The target is a type II toxin-antitoxin system RelE/ParE family toxin from Sulfurimonas sp., or possibly one domain of it, with the sequence MQIIFKDSFSARLDEILDYISEDSVKEALSFNSQLYKKIKDIPLMPYKCRKSTHYNNDNIRDLIFKGYTIAYLVGHEHIVILGILKYRQTF

The starting design is a 78-residue minibinder with the sequence DNVIYDGVDFSSSASQEQLEAIMEILRKVRNGEISVREAIRIYEAMLKELEALNKYKFARKLLRVLIEELKEIAKKQQ

Predicted starting complex, target first:
């Protein structure tokens, strides 16, 4: 099962990394590396993460990572990484 | 689920793949698999492409830093 990244995810991730890098480029690279490892593991258990709160589709799941939500679609032969958003901070 | 996910989008996930490619090139330089000058050439080509897109500020920032560091190393090797 292959992983495909939508441009919307890639562009938003770059914005997040740019923000982190204002404090530390090393920290931005660490964030990216850790996130990539989590994403790479999705095909092992594609439905492990909770159903997306933003889509009405059981095949769209939310991975929570360091205060961010990564939405992905479980397709037949692919995992499609749809986007990344800031996790809501209010109770 | 037979929906074709846009094949253009498959090849255009550049930010994530670019960062992995950047780090792989750096690993190859450290291991002696490619020369410092070849790495500079590759990074400059990548930076030109991303600048034309006017996107991916972090990837462009990283490439600029790495190009400068590698150029300093190349001077010392001469």
């Amino acid at each position: 099962m292959q992983i495909i990244f939508k441009d919307s995810f890639s562009a938003r991730l770059d914005e997040i990394l740019d923000y982190i890098s204002e404090d530390s480029v090393k920290e931005a690279l660490s964030f990216n590396s850790q996130l990539y490892k989590k994403i790479k593991d999705i095909p092992l258990m594609p439905y492990k993460c909770r159903k997306s709160t933003h889509y009405n589709n059981d095949n769209i799941r939310d991975l929570i990572f360091k205060g961010y939500t990564i939405a992905y679609l479980v397709g037949h032969e692919h995992i499609v990484i749809l986007g990344i958003l800031k996790y809501r901070q209010t109770f | 689920d037979n929906v074709i996910y846009d094949g253009v989008d498959f090849s255009s996930s550049a930010s994530q793949e670019q960062l992995e490619a950047i780090m792989e090139i750096l690993r190859k330089v450290r291991n002696g698999e490619i020369s410092v000058r070849e790495a500079i050439r590759i990074y400059e080509a990548m930076l030109k492409e991303l600048e034309a897109l006017n996107k991916y500020k972090f990837a462009r920032k990283l490439l600029r830093v790495l190009i400068e560091e590698l150029k300093e190393i190349a001077k010392k090797q001469q």

The site is a helical surface of the target, where acidic D14 and D18 lie beside nonpolar L17, V25, A28 and L29. The binder meets it with the start of helix 3, and makes further contacts through helix 1 and its loops. All structures and effects on binding described here are computed estimates, and none has been measured. Each design is compared with its parent, the best design up to that point.

Design 1 changes F to N at position 58, in helix 3. Predicted affinity stands far below that of the parent. Binder F58 lies against target L17, D18, S21, V25, A28 and L29, and its backbone hydrogen-bonds to target D14. The mutant cannot be placed reliably on the target, probably because a small polar amide is a poor substitute for the ring on this largely nonpolar patch.

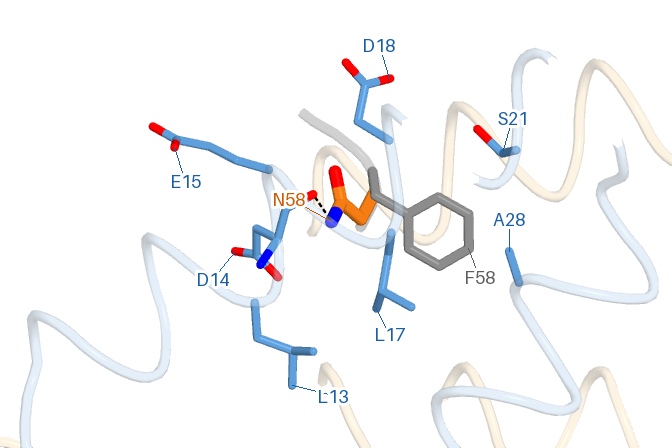
F to N at position 58, with the old side chain gray, the new one orange and target residues, including D14, L17, D18 and A28, blue. Each close-up shows one of several predicted models, with close polar atoms joined by dashes; only those that persist from model to model count as bonds in the text.

Design 2 changes K to R at position 61, also in helix 3, which should make binding tighter according to the prediction. Arginine keeps the lysine's salt bridge to target D18 and hydrogen bond to target S21, and also rests against target S21, E22 and V25. Its longer reach and broad guanidinium group plausibly suit this acidic surface. The binder repositions, gaining a hydrogen bond from its Q16 to target N32 and losing one from its A59 backbone to target D14. This design becomes the parent.

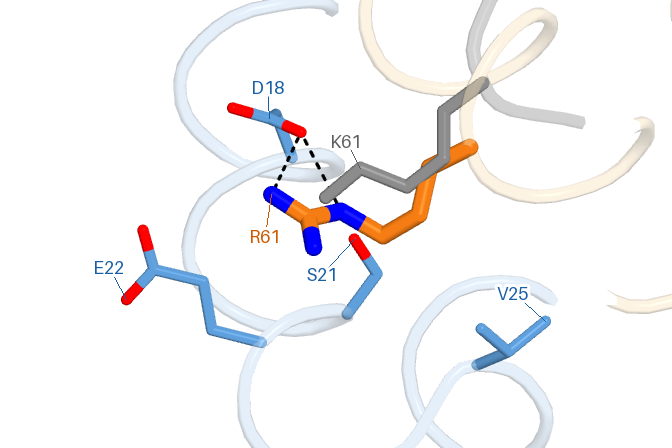
K to R at position 61, with target D18, S21, E22 and V25.

Design 3 combines N to H at position 2, S to Y at position 15, R to E at position 37 and K to R at position 76. Predicted binding improves. Only position 15, in helix 1, touches the target: where serine had no lasting contact, tyrosine covers target S10, L13 and D14 and hydrogen-bonds to D14. The binder also moves, forming a backbone hydrogen bond between its S11 and target F5. The tyrosine is a plausible contributor, but this design cannot separate the four mutations. All four are carried forward.

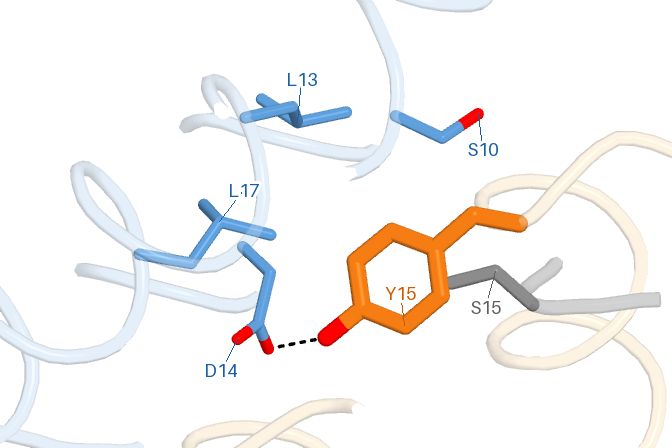
S to Y at position 15, with target S10, L13, D14 and L17.

Design 4 changes F to W at position 10, in the loop before helix 1, and is not expected to alter affinity appreciably. The larger ring keeps the contacts with target I4, K6 and V80 but loses target F5, as does binder A14. Extra aromatic surface apparently adds nothing here, and the parent is kept.

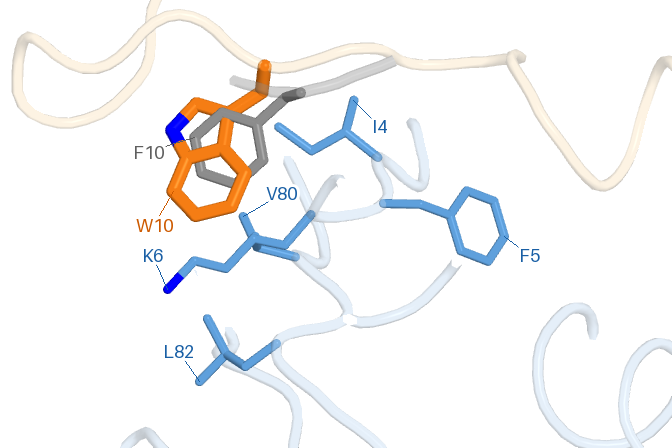
F to W at position 10, with target I4, F5, K6 and V80.

Design 5 changes S to V at position 11, and the computed outcome is negative for binding. The backbone hydrogen bond to target F5 survives, and binder Q16 and F58 even gain contacts, so the interface does not explain the decline. A branched side chain may be less comfortable in this loop. Serine stays.

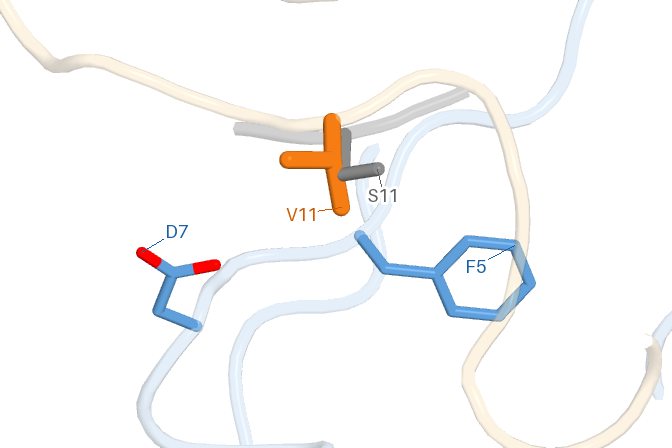
S to V at position 11, with target F5 and D7.

Design 6 changes K to Y at position 57, at the start of helix 3. Modelled binding moves downward. Both residues hydrogen-bond to target D14 through the backbone and lean on target D18, but binder Y56 now loses touch with D14. Removing a positive charge beside two aspartates may be part of the cost, and lysine is retained.

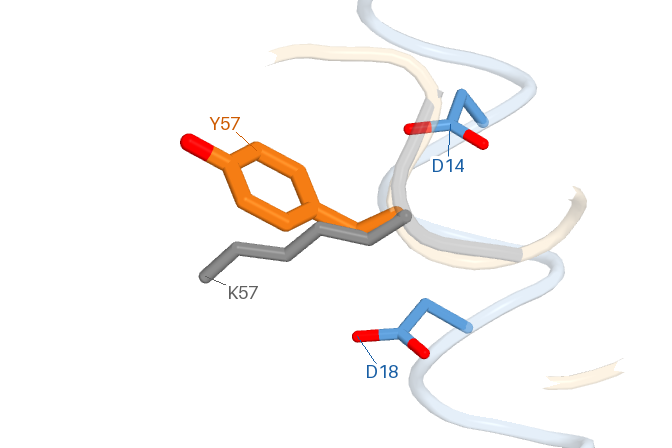
K to Y at position 57, with target D14 and D18.

Design 7 changes A to P at position 14, just before helix 1. Predicted affinity stands above that of the parent. Alanine touched target F5, whereas proline has no persistent contact. The binder resettles, giving up the backbone hydrogen bond from its S11 to target F5, while its S13 reaches F5, its Y15 reaches target L17 and its R61 lies closer against target S21. The benefit seems indirect, perhaps a better seating on the target's helical face. The mutation is carried forward.

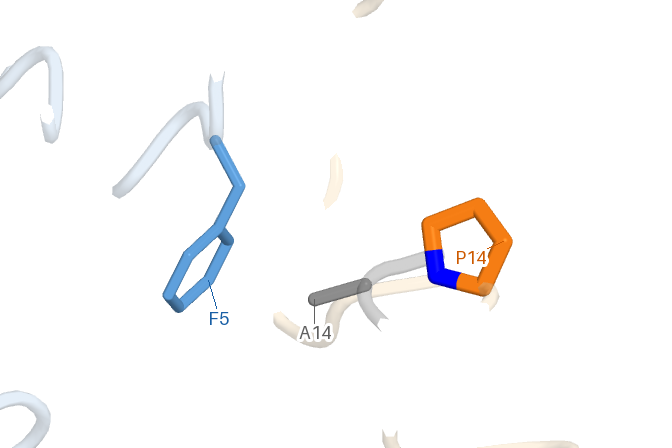
A to P at position 14, with target F5.

Design 8 combines Y to M at position 56, K to R at position 57, A to G at position 59 and L to K at position 62. Together these are predicted to make binding much weaker, and no dependable complex emerges. In the parent, the first three positions gather around target D14, and binder L62 meets target L29. Glycine may loosen helix 3, and lysine puts a charge against a leucine, but the blame cannot be assigned. None is kept.

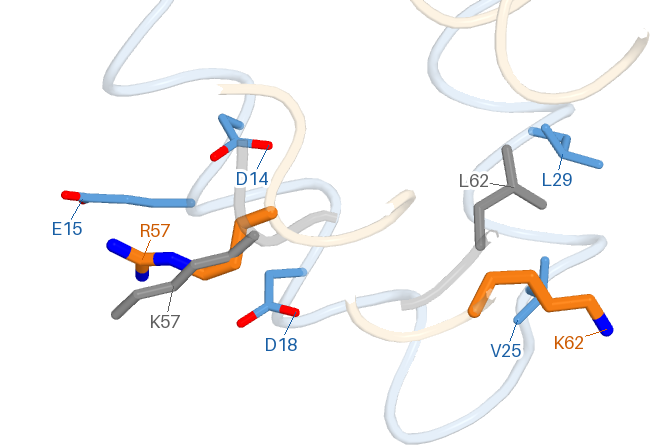
K to R at position 57 and L to K at position 62, with target D14, D18, V25 and L29.

Design 9 combines V to I at position 8, D to P at position 9, F to I at position 58 and L to F at position 62. Predicted binding worsens sharply, and the binder's placement is uncertain. In the parent, binder V8 has no regular contact, binder D9 touches target Q2, and binder F58 and L62 share target L29. Moving the ring from position 58 to 62 preserves nonpolar character but may spoil the fit, although the loop mutations could also contribute. The parent stands.

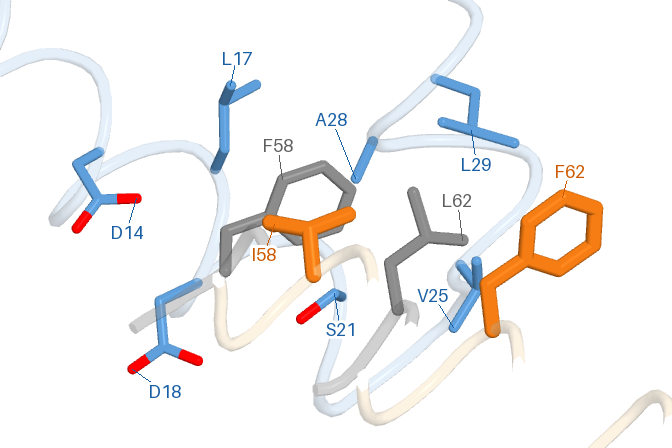
F to I at position 58 and L to F at position 62, with target L17, V25, A28 and L29.

Design 10 changes L to S at position 19, in helix 1, and is expected to reduce affinity. Leucine only grazes target L17 and N32, and serine reaches neither. Yet the binder shifts: its Y15 loses target S10 and L17, and new salt bridges from its D1 and D6 to target K26 do not appear to compensate. Leucine may help hold helix 1 in place, and it is retained.

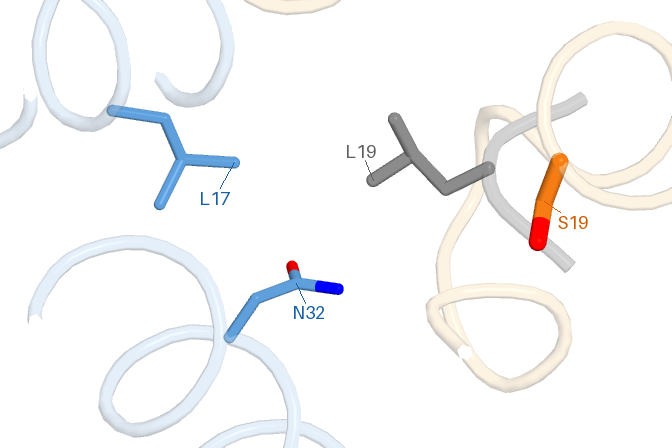
L to S at position 19, with target L17 and N32.

Design 11 changes K to R at position 75, and the computed outcome is essentially flat for binding. Neither residue engages the target from this far end of helix 3, and the charge is conserved. The parent is unchanged.

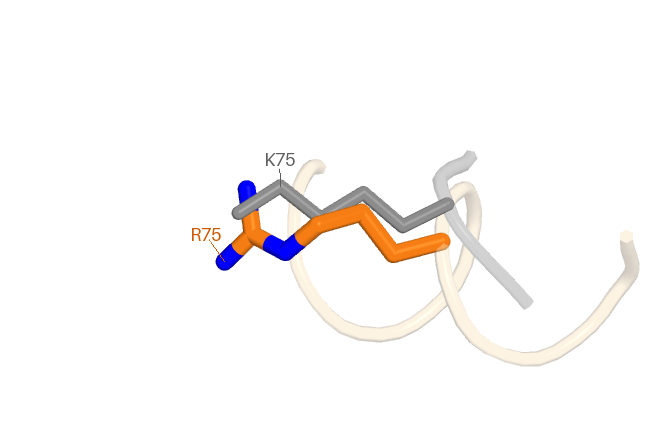
K to R at position 75, with no target residue close enough to be drawn.

Design 12 changes F to M at position 58. Modelled binding moves steeply downward. Methionine still reaches target L17, S21, A28 and L29, but the position loses its contact with target D18 and its backbone hydrogen bond to target D14. The binder moves, and its Y56 backbone bonds to D14 instead. Nonpolar character alone seems insufficient, suggesting that the flat, rigid ring matters. Phenylalanine stays.

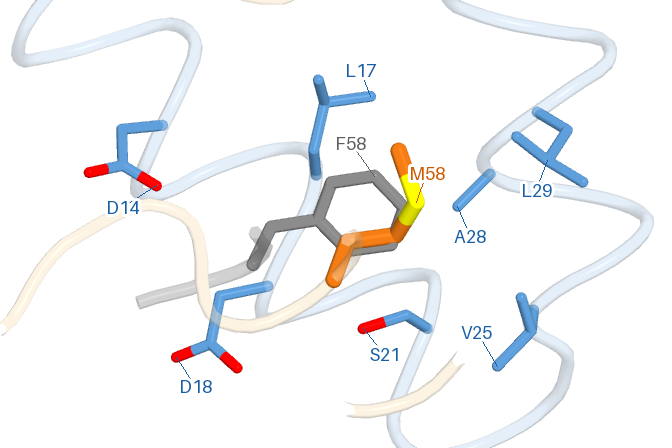
F to M at position 58, with target D14, L17, D18, A28 and L29.

Design 13 changes S to L at position 13, in the loop before helix 1. Predicted affinity stands above that of the parent. Serine touched target F5, while leucine makes no lasting contact. As the binder adjusts, its Y56 settles against target D14 and its A59 backbone regains a hydrogen bond to that residue, though its R61 rests less on target S21. The gain may therefore come from a closer fit around D14. This design becomes the parent.

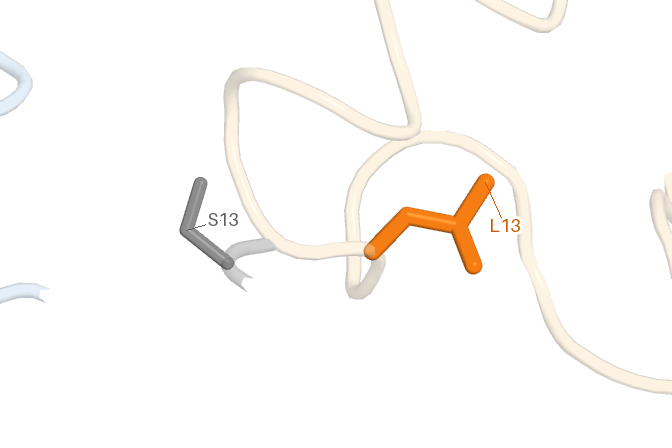
S to L at position 13, with the old binder overlaid on the new pose and no target residue close enough to be drawn.

Design 14 combines Y to H at position 15, L to F at position 19, E to Q at position 20 and F to L at position 58. These are predicted to make binding far weaker, leaving no credible arrangement of the complex. Binder L19 and E20 only brush the target in the parent, whereas binder Y15 and F58 both cover target D14 and L17. Shrinking both aromatic residues is a likely cause, though no mutation is isolated. All are discarded.

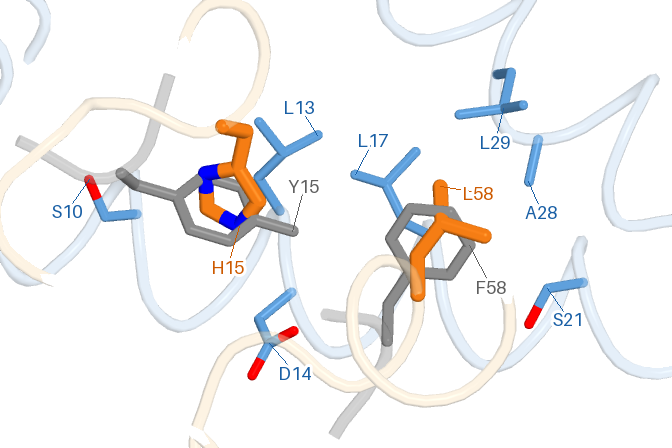
F to L at position 58 and Y to H at position 15, with target S10, L13, D14, L17 and L29.

Design 15 combines Y to R at position 15, M to F at position 23, K to E at position 57 and V to I at position 65. Predicted binding worsens greatly. Binder R15 forms salt bridges with target D14 and D18 but gives up the tyrosine's contacts with target S10, L13 and L17. Binder E57 brings a negative charge near target E22, and the backbones at binder positions 57 to 59 all lose their hydrogen bonds to target D14. Binder F23 keeps the methionine's contact with target L29, and binder I65 sits more fully on target V25. The new salt bridges do not rescue the combination, and the parent is kept.

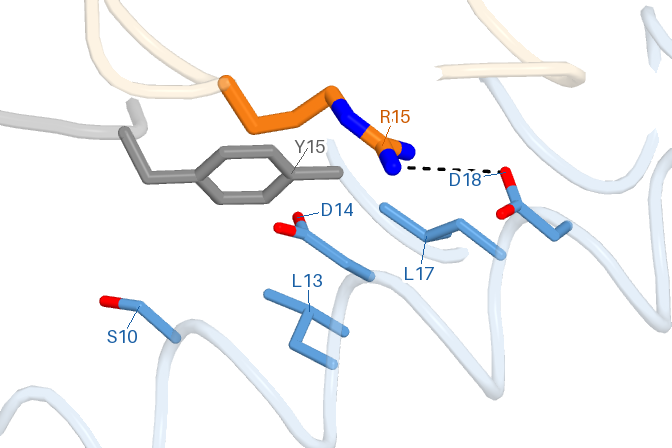
Y to R at position 15, with target S10, L13, D14, L17 and D18.

Design 16 changes E to T at position 20, in helix 1, and is expected to leave affinity about the same. Glutamate only skims target Y36, so little seems to be lost when threonine falls short of it. The mutation is not carried forward.

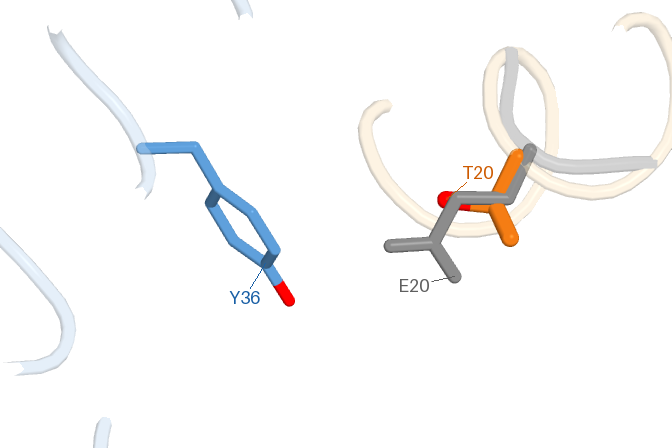
E to T at position 20, with target Y36.

Design 17 changes P to S at position 14, and the computed outcome is roughly flat for binding. Neither residue holds a contact with the target. Although proline improved on alanine earlier, its rigidity appears unnecessary in this parent, which is retained.

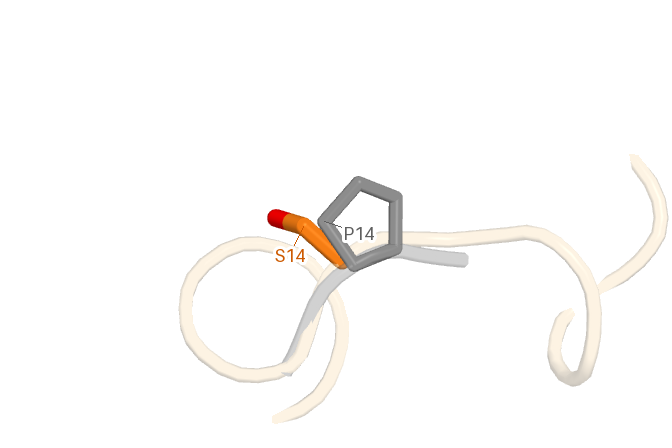
P to S at position 14, with no target residue close enough to be drawn.

Design 18 changes Y to W at position 15. Modelled binding moves far downward. Tryptophan keeps target L17 and hydrogen-bonds to target N32, but abandons target S10, L13 and D14. Binder Y56 and A59 also lose D14, and binder M23 loses target L29. The bulkier ring, which lacks a hydroxyl, apparently cannot take the tyrosine's place beside D14. Tyrosine stays.

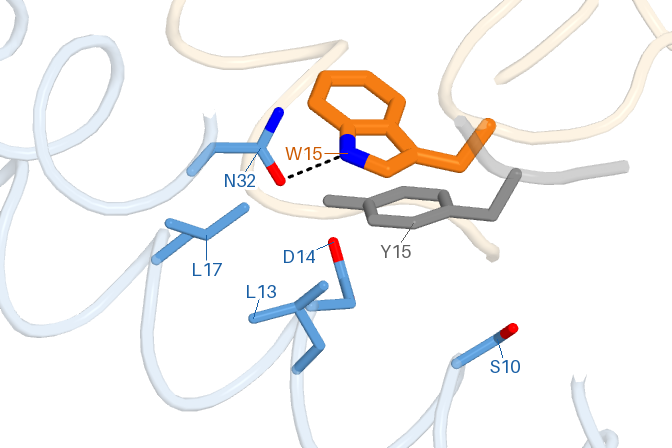
Y to W at position 15, with target S10, L13, D14, L17 and N32.

The best design overall is design 13, which has a confidently modelled interface and is predicted to bind far better than the start. It carries H2, L13, P14, Y15, E37, R61 and R76, and its sequence is DHVIYDGVDFSSLPYQEQLEAIMEILRKVRNGEISVEEAIRIYEAMLKELEALNKYKFARRLLRVLIEELKEIAKRQQ

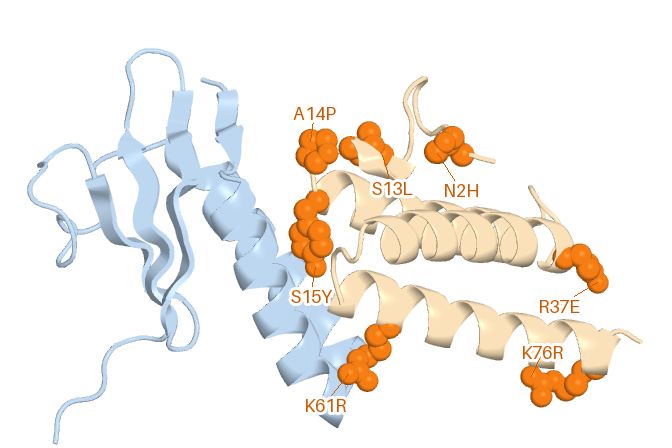
The final complex, with the target pale blue, the binder pale orange and side chains that differ from the start as orange spheres.

The predictions favor a binder that surrounds target D14 and covers the nonpolar patch beside it. Phenylalanine at binder position 58 spans target L17, A28 and L29, and tyrosine at position 15 covers target S10, L13 and L17 while hydrogen-bonding to D14. The backbone of binder positions 57 to 59 supplies further hydrogen bonds to D14. Positive side chains suit the region around target D18, with lysine at binder position 57 and arginine preferred at 61. At the edges, binder M23 and L62 meet target L29, and binder Q16 meets target N32 and Y36.

The predictions disfavor smaller or more flexible residues at binder position 58, tryptophan at 15, tyrosine at 57, serine at 19 and valine at 11. An acidic residue at 57 and a charge at 62 also look unpromising, though they appear only in combinations. Binder positions 20 and 75 tolerate the changes tried, and loop contacts with target F5 seem expendable when the binder sits well on the helical face.